Substitutions in a nanobody against a GlxA family regulator

The target was a GlxA family transcriptional regulator with an amidase domain, from Nonomuraea; the sequence used may cover only one domain.

Target sequence: MAAVAMDGVSAFAPGGGDSSLTGVIDWLLANLDRPVSIGELARRALMSERTFNRRFKAVTGTTPYSWLLTRRLERAAALLETTEPSVEKVARRVGYNTVAVFRQQFTKRHGIGPRAYRMKFRQE

Starting nanobody: QVQLQESGGGLVQAGGSLRLSCAASGSISNVIYLTWYRQAPGKQREWVATMLRGGFLEYASSVEGRFTLSRDNAKNTVYLQMNSLKPEDTAVYYCNLKIGRDRYWGQGTQVTVSS

Folding the sequences together gives this model.
Amino acid sequence: MAAVAMDGVSAFAPGGGDSSLTGVIDWLLANLDRPVSIGELARRALMSERTFNRRFKAVTGTTPYSWLLTRRLERAAALLETTEPSVEKVARRVGYNTVAVFRQQFTKRHGIGPRAYRMKFRQE
Amino acid sequence: QVQLQESGGGLVQAGGSLRLSCAASGSISNVIYLTWYRQAPGKQREWVATMLRGGFLEYASSVEGRFTLSRDNAKNTVYLQMNSLKPEDTAVYYCNLKIGRDRYWGQGTQVTVSS
Repeated sequence: MAAVAMDGVSAFAPGGGDSSLTGVIDWLLANLDRPVSIGELARRALMSERTFNRRFKAVTGTTPYSWLLTRRLERAAALLETTEPSVEKVARRVGYNTVAVFRQQFTKRHGIGPRAYRMKFRQE
Repeated sequence: QVQLQESGGGLVQAGGSLRLSCAASGSISNVIYLTWYRQAPGKQREWVATMLRGGFLEYASSVEGRFTLSRDNAKNTVYLQMNSLKPEDTAVYYCNLKIGRDRYWGQGTQVTVSS
């Protein structure tokens, strides 16, 4: 059950390339609901923070923080599009402690709020 | 271009099992999710189950515990194992794949559960 989902690599293919970094990305995707620090990620990748940031950007094109925000809001959109749990439950599943912060960041990213997003998708 | 092919539908008696397949072909990268929906005659399309990026699985309450998602990465195929089938599960089952911003639908496979 090796679930690997990384931008630029097939979501259904085994992890490739930098295996320590791929492992951290897999871990992040499995733990989107948790707070993490760059130090923790670097330790998981067996790298210094400076090396981790450099390699992370080389592979993903962005910083770990921006990547994590993007993945959280992407998963939230996917849950709103496809599943039934409430906006509040979706927010918690993607790592937000308060629905208000989630709504603000989701709206900034997608242009409309989470409930409106869900309703628009289901009508189309 | 991406194409989806559902298979595995058919006629089965209540309590039986079927395994549906959704095979994807074409230029496949950046998969966000694959979702099964179903639609019975005269009813609205209903969400069944979703596999999200990272391998996370979500199930509708009506099928949780009876249906199981799995995948074969070498074949770019997601499976829906349906056990303990009920007449209420009778529907056309569709898979839906999101790659980047685009969504793709299969043509559907009929599942009929007789009492």

The site was mostly helical, running from target Arg71 to Thr82 and on into the loop of Thr83, Glu84 and Pro85, with Leu29, Arg93, Phe121 and Glu124 nearby. Numbering is sequential along each chain and follows no antibody scheme. All structures and effects on binding were computed, not measured, and reflect how a structure prediction model judged the interface.

The first variant changed binder arginine 53 to aspartate and lysine 98 to threonine, and was predicted to weaken binding greatly. Arg53 in CDR2 had formed salt bridges with target Asp7 and Glu74, and Lys98 in CDR3 with target Glu81. No reliable pose emerged. Losing positive charge opposite these acids was a plausible cause, and the starting nanobody remained the working design.

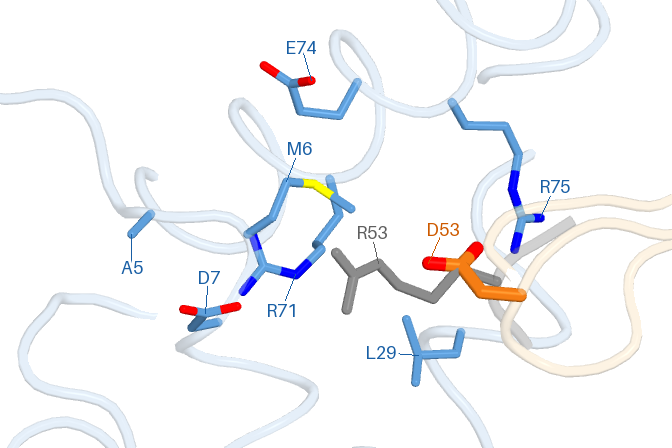
Arginine 53 to aspartate near target Asp7, Arg71 and Glu74, with the old side chain gray, the new one orange and target residues blue. Each close-up shows one of several predicted models, with close polar atoms joined by dashes; the description keeps to bonds found in a majority of the models.

Changing isoleucine 28 to alanine and tyrosine 33 to arginine, both in CDR1, was predicted to impair binding severely. Ile28 had no consistent contact, whereas Tyr33 lay against target Ala78, Glu81 and Thr82 and hydrogen bonded to Glu81. That made the tyrosine the likelier loss, though the variant could not be placed with confidence.

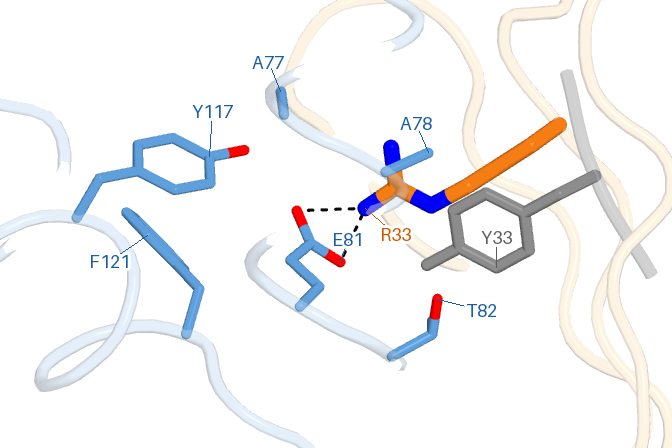
Tyrosine 33 to arginine, beside target Ala78, Glu81 and Thr82.

Asparagine 30 to aspartate in CDR1, with phenylalanine 56 to tyrosine in CDR2, was predicted to improve binding. Asn30 had grazed target Asp7, and the aspartate made no lasting contact. The ring at 56 stayed against target Arg75 but left Ala30. A more polar ring may suit an arginine neighbour, but no new contact explained the gain. Both substitutions entered the working design.

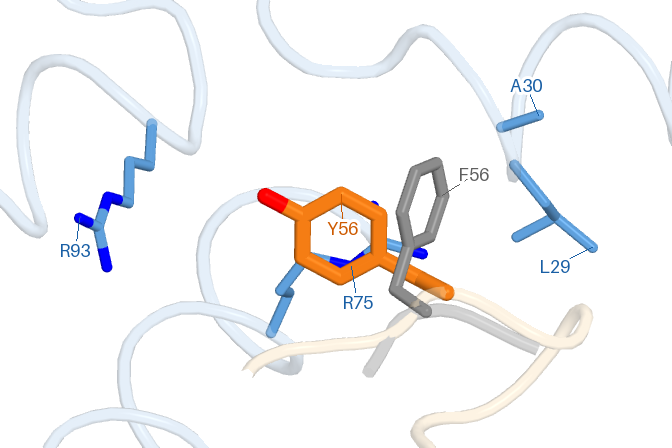
Phenylalanine 56 to tyrosine, with target Ala30, Arg75 and Arg93.

In CDR3, leucine 97 to asparagine, lysine 98 to glycine and arginine 103 to lysine were together predicted to diminish binding sharply. Leu97 had no regular partner, and Arg103 only brushed target Phe121 and Glu124. With no dependable pose to inspect, the clearest suspect was the loss of the Lys98 salt bridge to target Glu81, although glycine could also have loosened the loop.

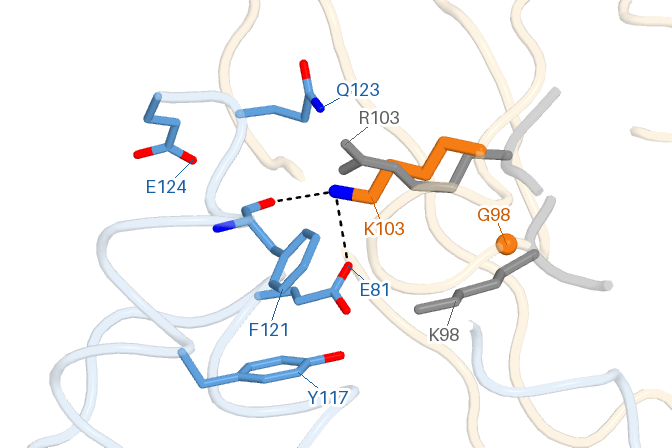
Arginine 103 to lysine and lysine 98 to glycine, near target Glu81, Phe121 and Glu124.

The next variant combined serine 29 to alanine, glycine 54 to tyrosine and glutamate 58 to valine, and was predicted to strengthen binding. Binder position 29 stayed off the interface. In CDR2, Tyr54 rested on target Leu29 and Arg71, where glycine had hardly reached Leu29, while Val58 gave up the glutamate's salt bridge to target Arg93 and most of its packing on Leu79.

The nanobody also shifted. Framework Tyr37 replaced Trp47 in hydrogen bonding to the backbone of target Thr82, and Trp47 gained a backbone hydrogen bond with target Glu84 and contact with Pro85. Either the added ring or the new seating could have helped. All three substitutions were carried forward.

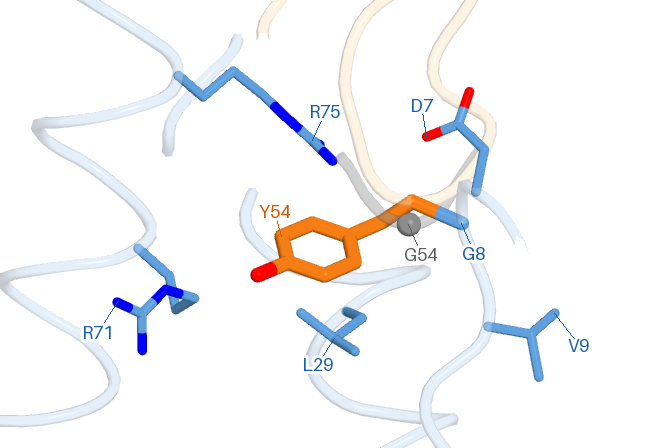
Glycine 54 to tyrosine, with target Leu29, Arg71 and Arg75.

Threonine 35 to glutamine, tyrosine 54 to isoleucine and tyrosine 56 to isoleucine were predicted to weaken binding drastically. In the working design, Thr35 sat against target Thr82, Tyr54 covered Leu29 and Arg71, and Tyr56 lay on Arg75 and Leu79. The variant had no trustworthy pose. Branched side chains may have replaced the flat rings poorly, or glutamine may have crowded Thr82.

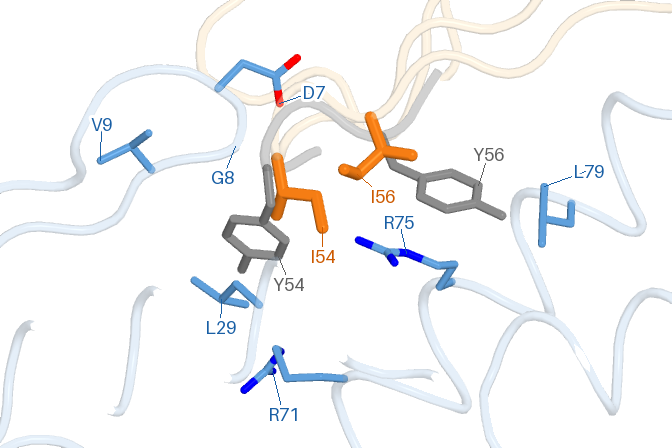
Tyrosines 54 and 56 to isoleucine, laid onto the earlier pose near target Leu29, Arg71, Arg75 and Leu79.

A variant with tyrosine 33 to leucine, leucine 52 to phenylalanine and glycine 55 to tyrosine was predicted to impair binding heavily, and its placement was uncertain. Leucine could not supply the Tyr33 hydrogen bond to target Glu81. Leu52 in CDR2 had nestled among target Arg75, Ala78 and Leu79, where a rigid ring might not fit. Gly55 had no persistent contact.

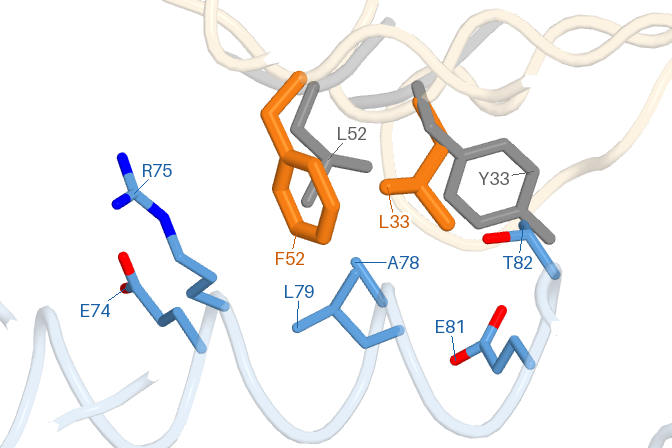
Leucine 52 to phenylalanine and tyrosine 33 to leucine, overlaid on the earlier pose by target Arg75, Ala78 and Glu81.

Within CDR2, threonine 50 to leucine, leucine 52 to methionine and tyrosine 54 to asparagine were predicted to diminish binding greatly. Leu50 lost the threonine's hydrogen bond to target Thr82, Met52 kept target Arg75 and Ala78 but lost Leu79, and Asn54 retained only Leu29. Binder Trp47 also let go of target Glu84, so the damage appeared to extend across the interface.

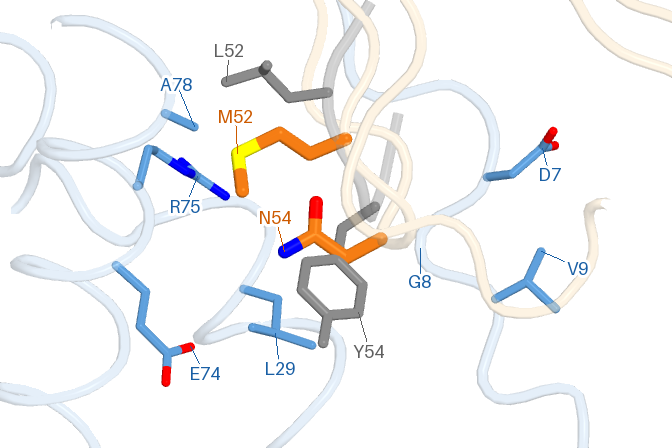
Leucine 52 to methionine and tyrosine 54 to asparagine, with target Leu29, Arg75 and Ala78.

Arginine 53 to lysine, with arginine 101 to threonine, was predicted to leave binding about the same. By now Arg53 only skimmed target Glu74 and Arg75, and lysine skimmed Arg75 while preserving the charge. Position 101 in CDR3 engaged nothing consistently in either form. Binder Arg103 gained a hydrogen bond to the backbone of target Phe121, but the working design stayed as it was.

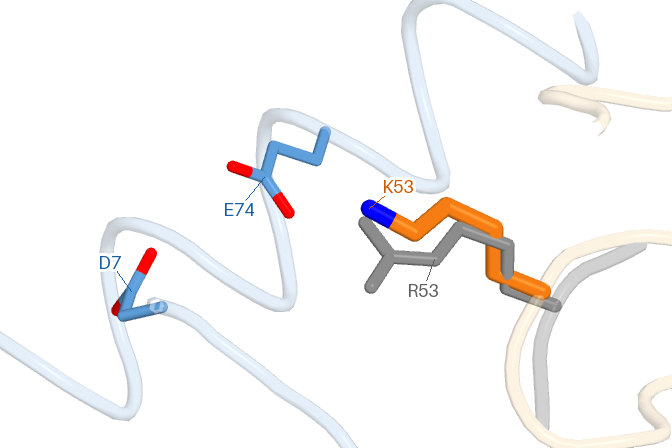
Arginine 53 to lysine, near target Asp7 and Glu74.

Tyrosine 33 to tryptophan, tyrosine 54 to arginine and arginine 103 to lysine were predicted to weaken binding severely. Trp33 kept the tyrosine's contacts, Arg54 left target Arg71 but formed a salt bridge with Asp26, and Lys103 reached the target's Phe121 backbone and Gln123. The pose moved and binder Trp47 came off target Thr82, yet the contacts did not readily explain so large a loss.

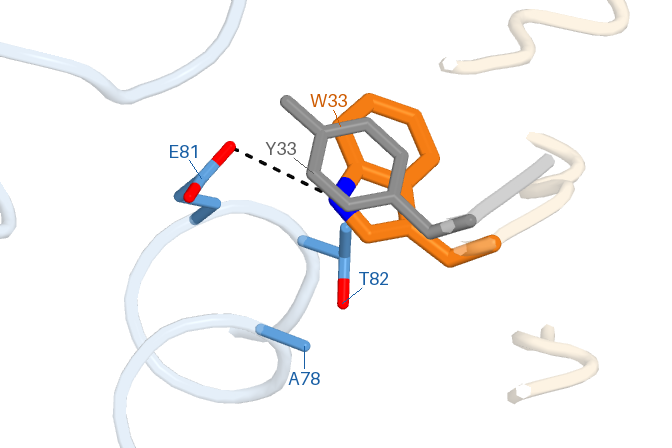
Tyrosine 33 to tryptophan, with target Ala78, Glu81 and Thr82.

Changing threonine 35 to tyrosine, leucine 52 to tryptophan and tyrosine 56 to leucine was predicted to impair binding greatly. No convincing complex was obtained. Thr35 and Leu52 had already touched the target helix, at Thr82 and around Ala78 respectively, so much larger side chains may have held the surfaces apart. The ring on target Arg75 was also gone.

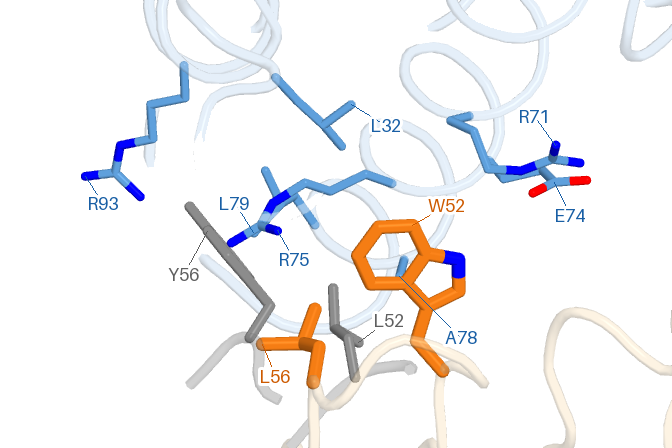
Leucine 52 to tryptophan and tyrosine 56 to leucine, beside target Arg75, Ala78 and Leu79.

Tyrosine 33 to glycine, tyrosine 56 to tryptophan and arginine 103 to methionine were predicted to make little difference to binding. Gly33 lost the tyrosine's contacts, but Trp56 hydrogen bonded to the backbone of target Leu29 and lay against Leu32, Arg75, Arg93 and Val94, while Met103 met target Gln123. The nanobody shifted, taking its Thr35, Tyr37 and Trp47 off target Thr82. The tryptophan's broad contact may have offset these losses. The variant was not kept.

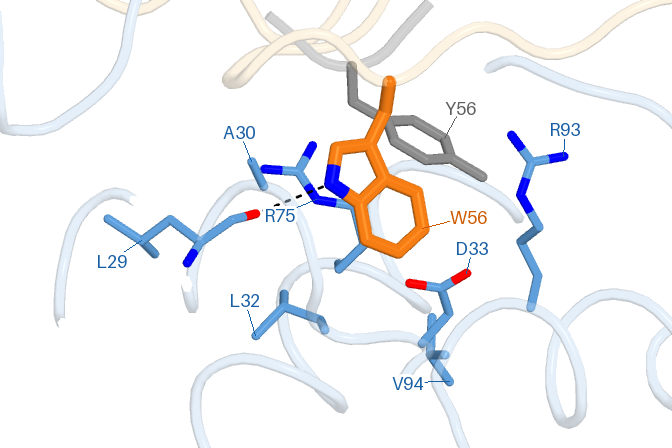
Tyrosine 56 to tryptophan, among target Leu29, Leu32, Arg75, Arg93 and Val94.

Tyrosine 54 to asparagine with glycine 55 to lysine was predicted to diminish binding. Asn54 touched target Leu29 but not Arg71, Lys55 found no stable partner, and binder Thr35 lost its contact with target Thr82. The smaller amide probably covered this patch less well than the ring, though replacing glycine could also have strained the loop.

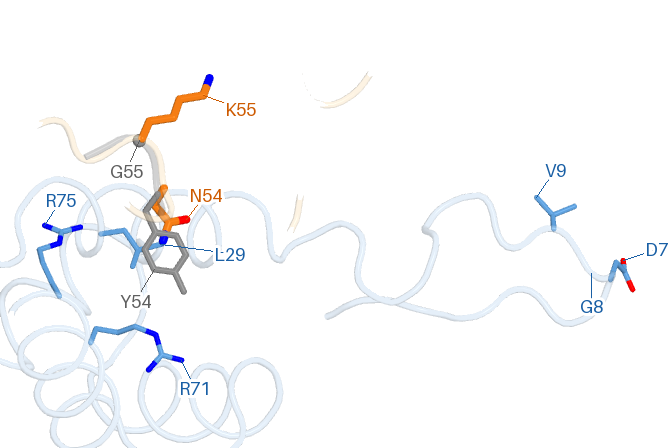
Tyrosine 54 to asparagine and glycine 55 to lysine, near target Leu29 and Arg71.

Together, tyrosine 33 to asparagine, methionine 51 to lysine and tyrosine 56 to tryptophan were predicted to weaken binding sharply, leaving the pose unresolved. Here Trp56 evidently did not make up for the other changes. Met51 had no sustained target contact, so any harm from lysine may have come through the nanobody's own structure.

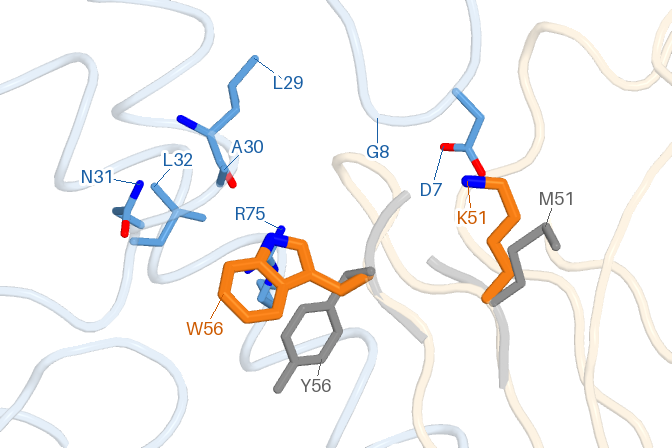
Tyrosine 56 to tryptophan and methionine 51 to lysine, laid onto the earlier pose near target Leu29, Leu32 and Arg75.

Leucine 52 to histidine, tyrosine 56 to aspartate and arginine 103 to glutamate were predicted to impair binding drastically. The variant could not be reliably positioned. Polar groups replaced side chains that had covered target Leu79 and Arg75, probably sacrificing nonpolar packing, and Glu103 may have been repelled by target Glu124.

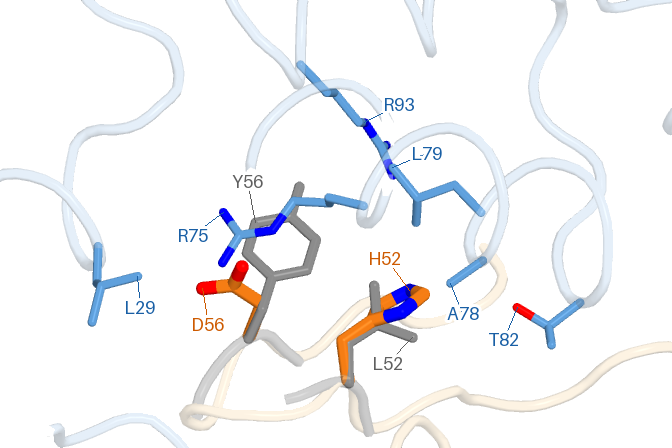
Leucine 52 to histidine and tyrosine 56 to aspartate, superimposed on the earlier pose by target Arg75, Ala78 and Leu79.

Arginine 53 to leucine with valine 58 to threonine was predicted to diminish binding severely, and gave no credible pose. Arg53 had only light contact with target Glu74 and Arg75, as did Val58 with Leu79, Thr83 and Arg93, so the contacts explained little. Since the lysine variant was tolerated, positive charge at 53 may have mattered at longer range.

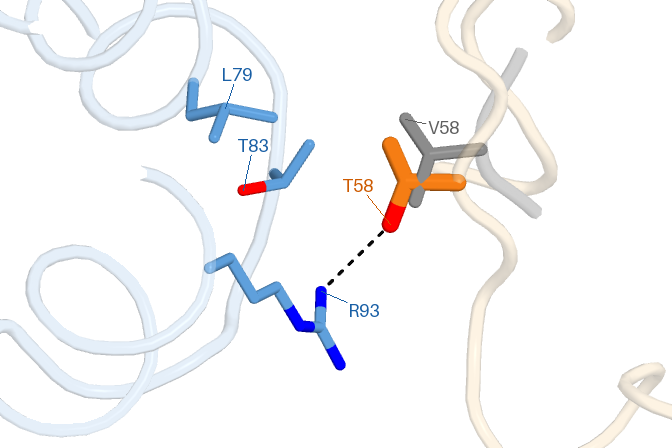
Valine 58 to threonine, with target Leu79, Thr83 and Arg93.

A variant pairing tyrosine 54 to aspartate with arginine 103 to lysine was predicted to weaken binding. Asp54 formed a salt bridge with target Arg75, as did Lys103 with Glu81. However, position 54 no longer covered target Arg71, and binder Leu52 lost target Leu79. Exposed charge pairs compete with water and may not have repaid the lost packing.

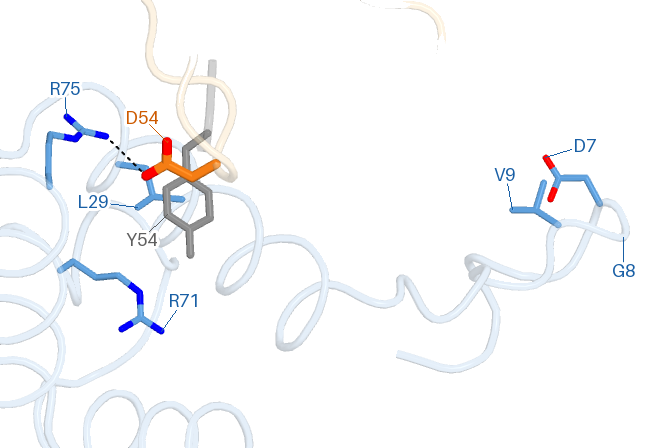
Tyrosine 54 to aspartate, near target Leu29, Arg71 and Arg75.

Tyrosine 33 to leucine with arginine 103 to glycine was predicted to impair binding greatly. No pose was well supported. Arg103 had been peripheral, which pointed toward the loss of the ring and hydroxyl that engaged target Ala78, Glu81 and Thr82, although a more flexible CDR3 could have contributed.

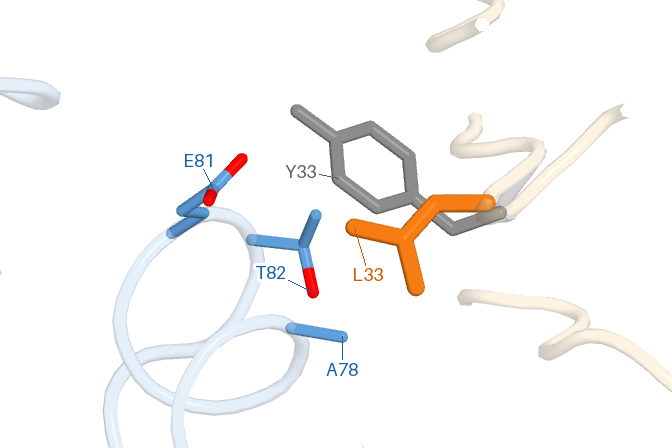
Tyrosine 33 to leucine, overlaid on the earlier pose beside target Ala78, Glu81 and Thr82.

Tyrosine 33 to aspartate with valine 58 to serine was predicted to diminish binding steeply, with no secure placement. In the earlier pose, aspartate would have removed the ring's packing and put negative charge near target Glu81. Serine would also have offered less nonpolar surface to target Leu79.

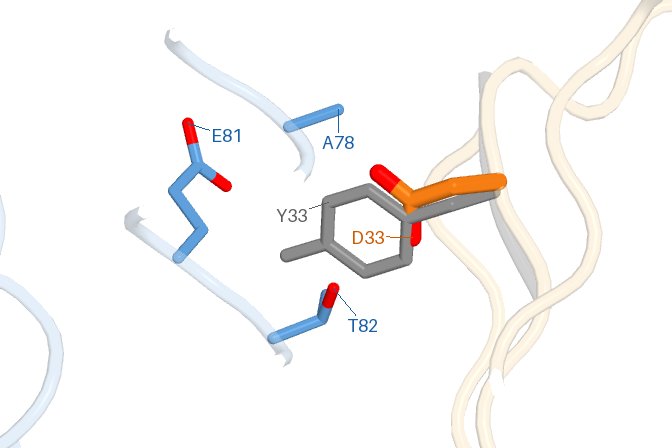
Tyrosine 33 to aspartate, laid onto the earlier pose with target Ala78, Glu81 and Thr82.

The best design overall carried serine 29 to alanine, asparagine 30 to aspartate, glycine 54 to tyrosine, phenylalanine 56 to tyrosine and glutamate 58 to valine. Together these were predicted to boost binding greatly over the start, with moderate confidence in the modelled interface.

Final nanobody: QVQLQESGGGLVQAGGSLRLSCAASGSIADVIYLTWYRQAPGKQREWVATMLRYGYLVYASSVEGRFTLSRDNAKNTVYLQMNSLKPEDTAVYYCNLKIGRDRYWGQGTQVTVSS

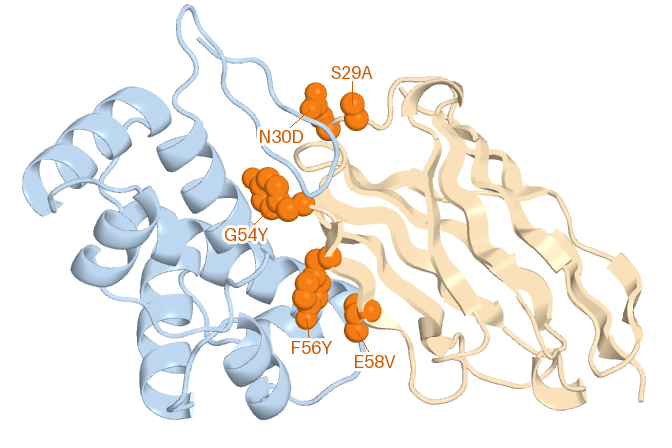
The final complex, with the target pale blue, the binder pale orange and side chains that differ from the start as orange spheres.

The predictions favored a binder that surrounded target Thr82 with small threonines at 35 and 50 and the framework aromatics Tyr37 and Trp47, while meeting target Glu81 with Tyr33 and a positive Lys98. Along the helix they favored leucine at 52, tyrosine at 54 over target Leu29 and Arg71, an aromatic ring at 56 against target Arg75, and probably a positive charge at 53. They disfavored variants with added bulk at 35, 50 or 52, acids at 33, 53, 54 or 56, or no Tyr33, whose loss was tolerated only in a shifted pose with Trp56 and Met103. Because every variant combined substitutions, each of these preferences remained an inference.